Editing a minibinder against a CI repressor-like protein

The surface covered by this 81-residue minibinder took in the target's N-terminal region, the faces of several helices, an arginine-bearing loop and a patch near the C-terminus. The target was a bacteriophage CI repressor-like protein from Chryseobacterium defluvii. All structures and binding effects here were predicted by computer, and none is an experimental result.

Target sequence: MKTKTKYEENIERISNDFPIVRRFFTAVYHVIATENLRGFHTFCVINNLNTSNMARLTKEPHRQFPLNLLTLMVEKYNFSAHWLVTGKGPLKNND

Starting binder: SEEEEEEFEEEDEFEEKLSDKEWEEYTKKKNKVYKIIKKLAEENGVDYDELILKVIFKFMDFGDFSEEEVDEAVKEILKEQ

Co-folded model of the target and the binder:
Amino acid sequence: MKTKTKYEENIERISNDFPIVRRFFTAVYHVIATENLRGFHTFCVINNLNTSNMARLTKEPHRQFPLNLLTLMVEKYNFSAHWLVTGKGPLKNND
Amino acid sequence: SEEEEEEFEEEDEFEEKLSDKEWEEYTKKKNKVYKIIKKLAEENGVDYDELILKVIFKFMDFGDFSEEEVDEAVKEILKEQ
């Protein structure tokens, strides 16, 4: 039971110099699993995001990161803005 | 090899292809697993969303876990902390 998952591999490919991007994609994978979405493409479609553009952020995290992606995670999926920005505190808001 | 593009350009690896009926059945099983994880989080004084995140990242097919397999998975995660 020590097989590296696809999610773990994908996060590892994102440079540690861009922790907000890493936490954003960590949050996305949490949504896919807990909202019972079929996968990453489905997540992008239901949020009106281009799948290829989103995937490119993992490969080129130095490129401009749209800030409304954080707003999406906070407002639609109840993630803590504090955790997304700093990595500290709980993942979700207490609601 | 270092073919980074393949991991996100292969959408089939990220999309479950079950029929709608099979998907519904699988998600019902997965929701039962989430309830067990929630109880274990409460019993161990850990945050549920953090625990579920670690399960997701470590075990791709956890939705088919028996209760015993969920217990073992959580114990393994908690020992790593």

Each trial edited the working design, meaning the best binder up to that point, which at first was the starting sequence.

In trial 1, carrying F14M, N31L and L53V, the complex was predicted to be less stable than the working design's. Binder F14 had rested against target K6, and binder N31 had hydrogen-bonded to target N36; neither replacement held a steady contact. In the binder's third helix, V53 still touched target T26 and H30 but no longer reached L91. Any of these losses could have contributed.

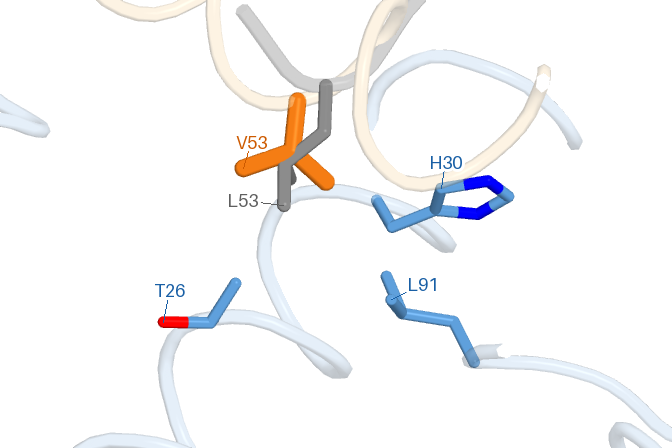
L53V beside target T26, H30 and L91, with the old side chain gray, the new one orange and target residues blue. Throughout, dashed lines are the polar contacts of just the one model drawn; the text counts only contacts that most of the models share.

When trial 2 introduced L18I, D20Q and I52V, the predicted verdict for binding was essentially no change. Binder loop position 18 kept its backbone hydrogen bond to target R38, while Q20 replaced a salt bridge to that arginine with a hydrogen bond. The shorter V52 only grazed target H30 and T34, and binder E16 let go of target R38. The loosening seemed tolerable, but the edits were not kept.

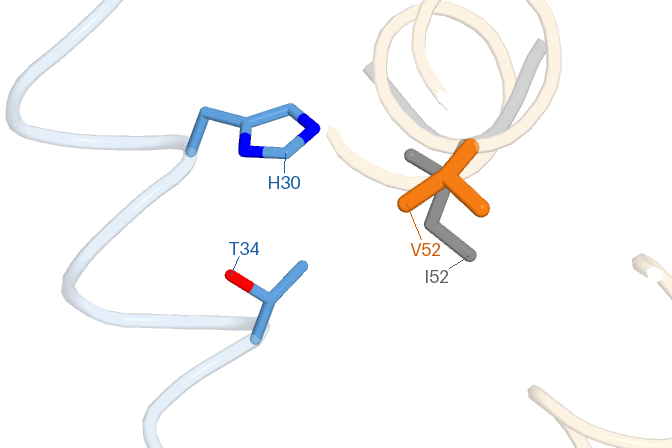
I52V with target H30 and T34.

For the E3D variant in trial 3, binding was expected to be on par with the working design's. Neither acid, in the binder's N-terminal loop, made steady contact with the target. Elsewhere, binder D49 and E50 lost touch with target L91 at no evident cost.

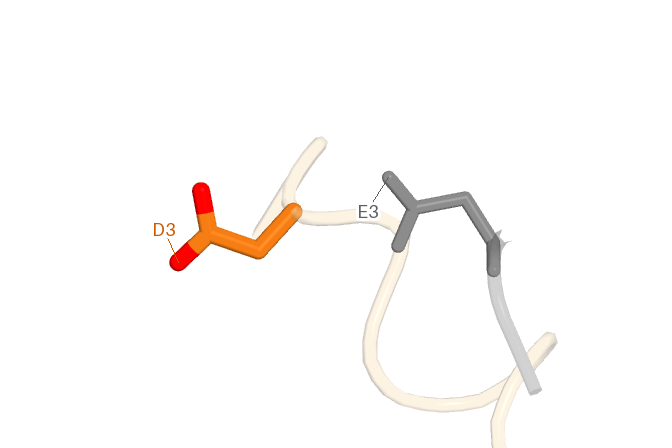
E3D, with the old binder laid onto the new pose and no target residue near enough to draw.

With E16K in trial 4, the modelled complex appeared about as stable as the working design's. Binder E16, in the loop after the first helix, had lain against target R38 and held it through backbone hydrogen bonds. The lysine merely brushed target R38 and H41. New hydrogen bonds from binder E11 to target N10 and from binder D12 to the target's F40 backbone may have compensated.

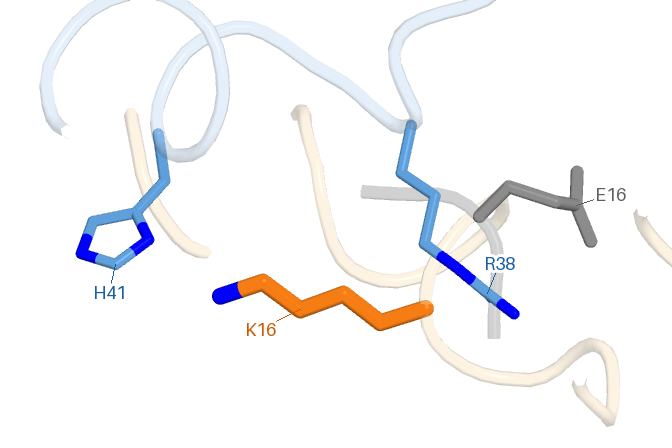
E16K near target R38 and H41.

Trial 5 introduced E13Q, and the computed verdict was no real change in binding. The glutamate, in the binder's first helix, had had no steady partner, whereas glutamine hydrogen-bonded to target Y29 and leaned on F40. Binder D12 gained a salt bridge to target R13, while binder K30 lost its hydrogen bond to target N36. The new contacts brought no net advantage.

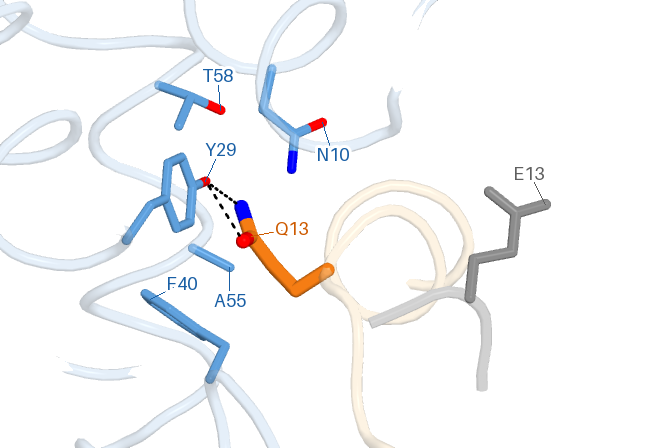
E13Q among target N10, Y29, F40, A55 and T58, with the old binder overlaid on the new pose.

For E7R in trial 6, expected binding roughly matched the working design's. Binder E7, in the first helix, had formed a salt bridge with target R13. Arginine cannot pair that way with another positive charge, and it found no other steady partner, which suggested that the bridge had been worth little.

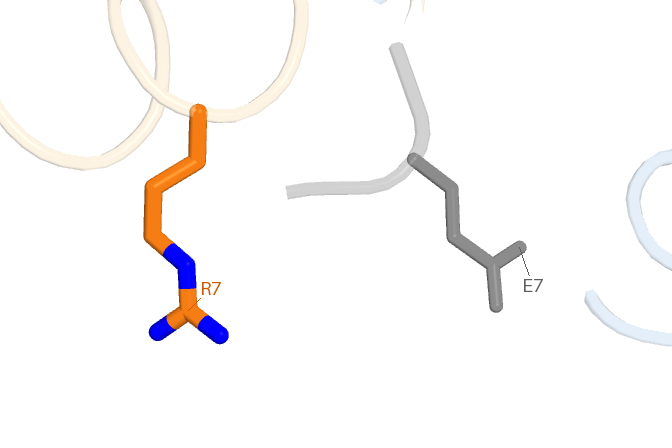
E7R, with the old binder overlaid on the new pose and no target residue in drawing range.

Carrying E3K, E7Q and F57S in trial 7, the complex was predicted to be far less stable. Binder F57, in the third helix, had nestled among target Y7, E8, I11, T26 and Y29; serine kept only the backbone hydrogen bond to target T5. Binder K3 and Q7 had no steady contacts. Since those positions had tolerated earlier edits, losing hydrophobic bulk at 57 was the likeliest cause, though it was not isolated.

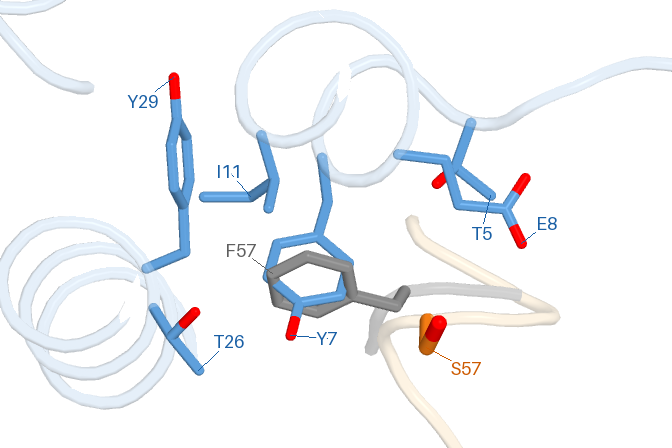
F57S with target T5, Y7, E8, I11, T26 and Y29.

When E16R, W23D and L53S went in for trial 8, the predicted verdict was severe impairment. Binder W23, in the second helix, had covered target N36, L37 and R38, binder E16 had held that same arginine, and binder L53 had met target T26, H30 and L91. The variant could not be placed reliably, so its contacts were unknown. Swapping large hydrophobic side chains for small polar ones plausibly did the damage, but no single edit could be blamed.

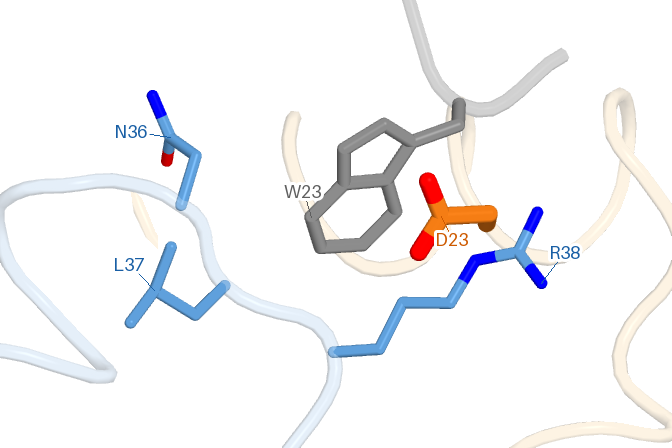
W23D beside target N36, L37 and R38.

For L53H in trial 9, binding was expected to be far weaker than the working design's. Histidine still touched target T26, H30 and L91, and even hydrogen-bonded to H30. However, the binder shifted, and its E15 lost hydrogen bonds to the target backbone at G39 and T42. A flat, polar ring apparently fitted this site less well than leucine, despite the added bond.

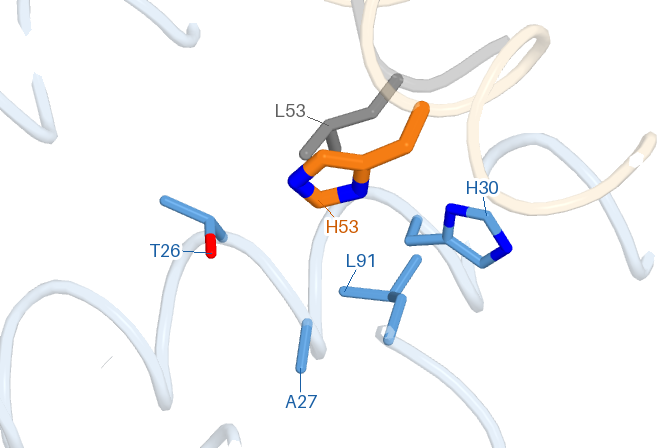
L53H among target T26, A27, H30 and L91.

With F14L, E15D and Y34S in trial 10, the modelled complex appeared less stable. Binder loop residue E15 had hydrogen-bonded to the target backbone from G39 through T42, and to the T42 side chain. Aspartate, a carbon shorter, instead paired with target K6, and the pose moved. Binder position 14 lost target K6, and position 34 lost target A33 and T34. The abandoned glutamate network was a reasonable suspect, though the edits were not separated.

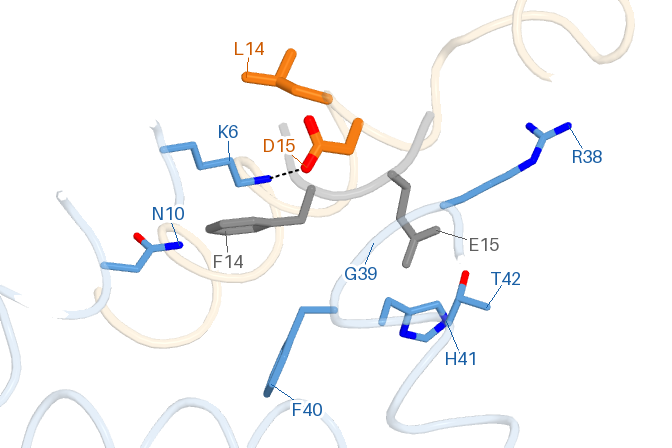
E15D and F14L with target K6, N10 and R38 through T42.

Trial 11 introduced D49L, and the computed verdict was a large impairment of binding. Binder D49, in the third helix, had hydrogen-bonded to target H30 and sat against L91 and K92. Leucine retained contact with target K92 but could bond to H30 only through its backbone. The site seemed to prefer a small carboxylate, which would suit the neighboring histidine and lysine.

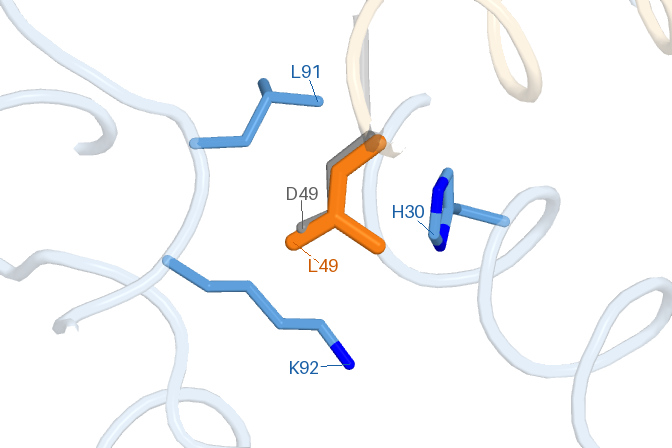
D49L next to target H30, L91 and K92.

For the E5Q, E7A and Y34F variant in trial 12, predicted binding was about level with the working design's. The first-helix edits gave up contact with target K59 and the salt bridge to target R13. Binder F34, lacking tyrosine's hydroxyl, lost the hydrogen bond to the target's A33 backbone but lay against target A33 and T34. Binder E15 also shed part of its network, so partial loss there was not always costly.

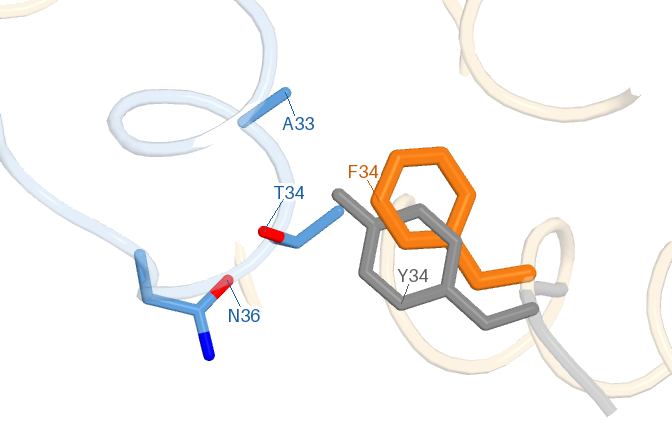
Y34F beside target A33, T34 and N36.

Carrying E4H, L53G and F57A in trial 13, the complex was computed to be far less stable, and no trustworthy pose emerged. Binder E4 had only skimmed target K59, whereas binder L53 and F57 had covered the patch around target Y7, T26, Y29 and H30. Stripping those side chains probably removed important hydrophobic contact, and glycine may also have weakened the helix.

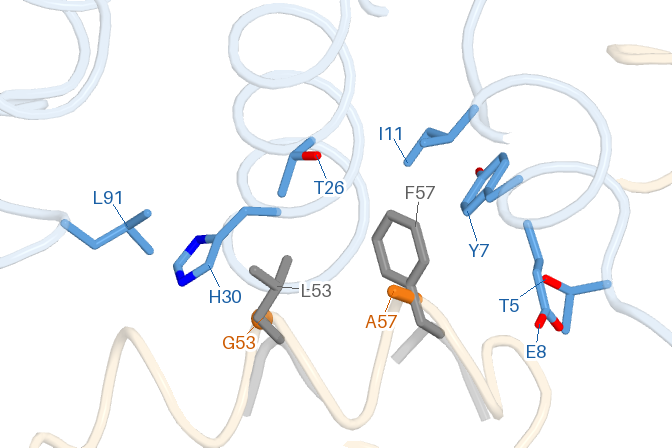
F57A and L53G with target T5, Y7, E8, I11, T26, H30 and L91.

When trial 14 brought in E4Y, E11L and K30L, the predicted verdict was impairment. Binder L11 gained contact with target F40 and A55, while binder Y4 had no steady partner. In the second helix, binder K30 had hydrogen-bonded to target N36 and the A33 backbone, but leucine scarcely reached N36. Losing those polar links may have outweighed the new hydrophobic contact. The starting sequence remained the working design.

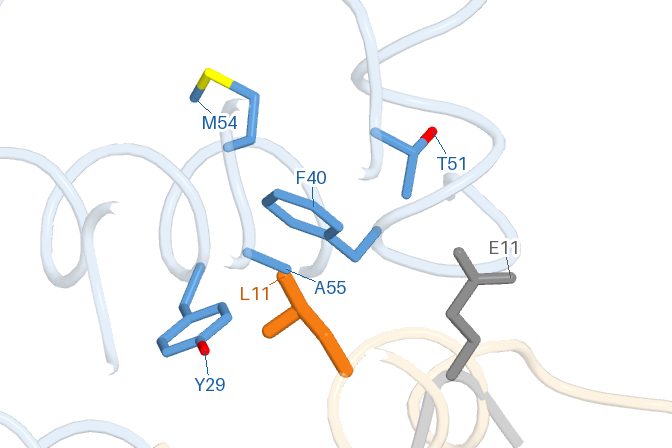
E11L near target Y29, F40, T51, M54 and A55, with the old binder overlaid on the new pose.

For Y34T in trial 15, binding was expected to be stronger than the working design's, and the edit was carried forward. The tyrosine, in the binder's second helix, had hydrogen-bonded to the target's A33 backbone and touched target T34, yet the new threonine made no steady contact. Binder E15 gained contact with target R38, and binder M60 with target K6. Removing the ring may have let the binder settle, but the contacts did not clearly explain the gain.

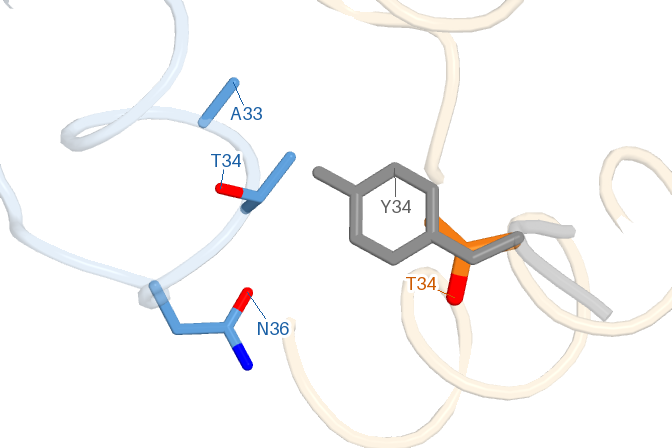
Y34T beside target A33, T34 and N36.

With L53V alone in trial 16, the modelled complex appeared less stable than the new working design's, so leucine stayed. As in trial 1, valine kept target T26 and H30 but fell short of L91. This time no other contact changed, which pointed to leucine's longer reach as the useful feature.

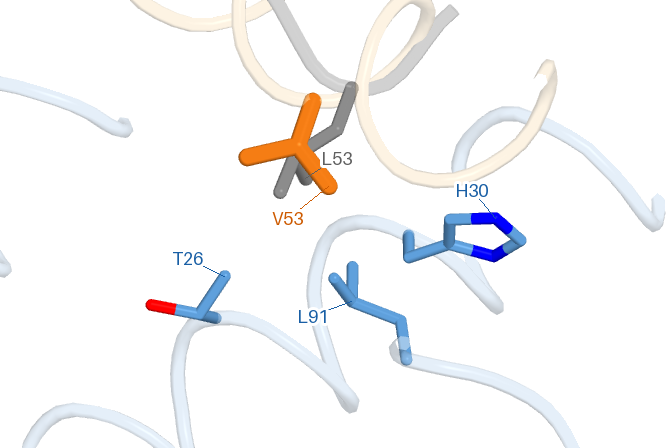
L53V with target T26, H30 and L91.

Trial 17 introduced E2I, E3Y and F57L, and the predicted verdict was improved binding, so all three joined the working design. Binder positions 2 and 3 had no steady target contact before or after. Binder L57 kept the backbone hydrogen bond to target T5 and contact with Y7 and Y29, while giving up target E8, I11 and T26. Leucine apparently supplied enough hydrophobic bulk, but the contacts did not account for the improvement, and no one edit could take the credit.

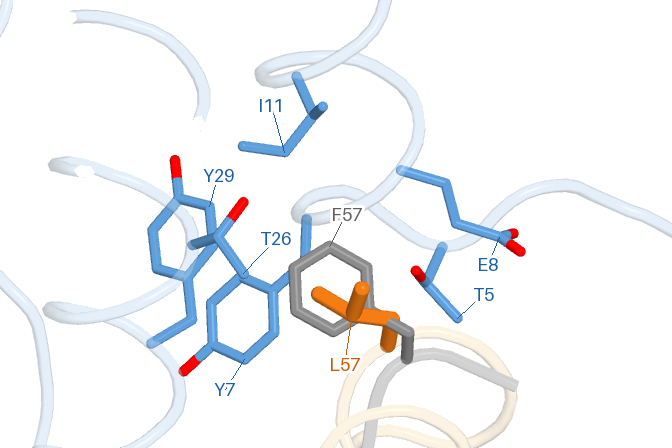
F57L among target T5, Y7, E8, I11, T26 and Y29.

For E4R in trial 18, expected binding was on par with the working design's, and the edit was not kept. By then binder E4, in the first helix, sat against target S52 and formed a salt bridge with target R56. Arginine lost both, while binder K58 picked up contact with target K2. This salt bridge, too, seemed dispensable.

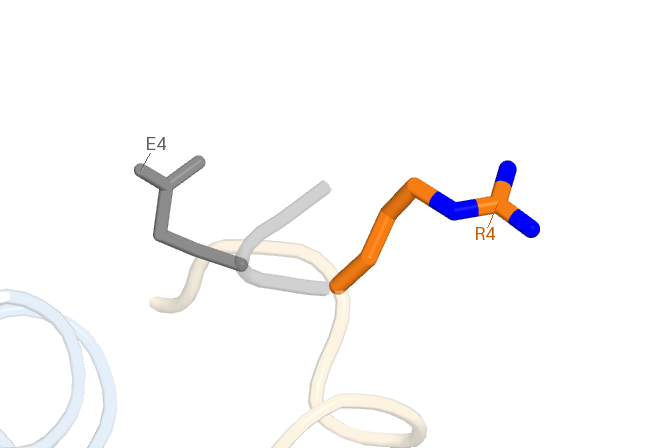
E4R, with the old binder laid onto the new pose and no target residue close enough to show.

The best design overall came from trial 17 and carried E2I, E3Y, Y34T and F57L. It was predicted to bind better than the start, with a confidently modelled interface.

Final binder: SIYEEEEFEEEDEFEEKLSDKEWEEYTKKKNKVTKIIKKLAEENGVDYDELILKVILKFMDFGDFSEEEVDEAVKEILKEQ

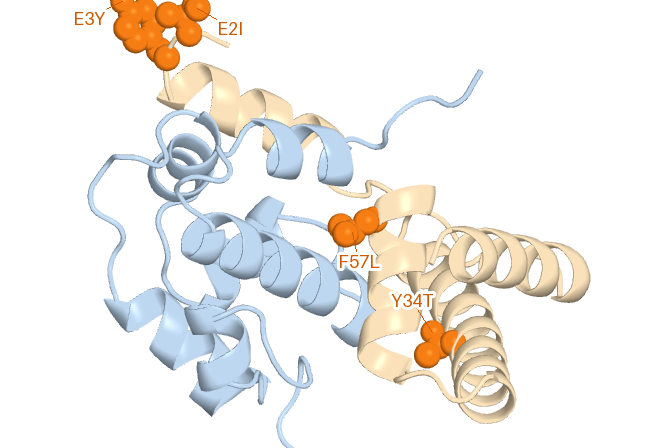
The final complex, with the target pale blue, the binder pale orange and side chains that differ from the start as orange spheres.

Against this target, the predictions favored a binder whose third helix laid well-fitted hydrophobic side chains across target Y7, T26, Y29, H30 and L91. The clearest evidence, from single edits, supported leucine at binder position 53 over valine or histidine, with aspartate rather than leucine at 49 to hydrogen-bond to target H30. Binder position 57 appeared to want a sizeable hydrophobe such as leucine or phenylalanine; serine and alanine occurred only in much poorer variants.

More tentatively, because the evidence came from combined edits, the predictions favored keeping binder E15 long enough to reach the target's G39 to T42 backbone, a large aromatic at binder 23, and hydrogen-bonding side chains at binder 30 and 31 facing target N36. Threonine was preferred to tyrosine at binder 34, and the salt bridges from binder 4 and 7 mattered little. The moves to avoid were making the hydrophobic anchors very small or polar, and replacing the hydrogen-bonding partners of target H30 and N36 with leucine.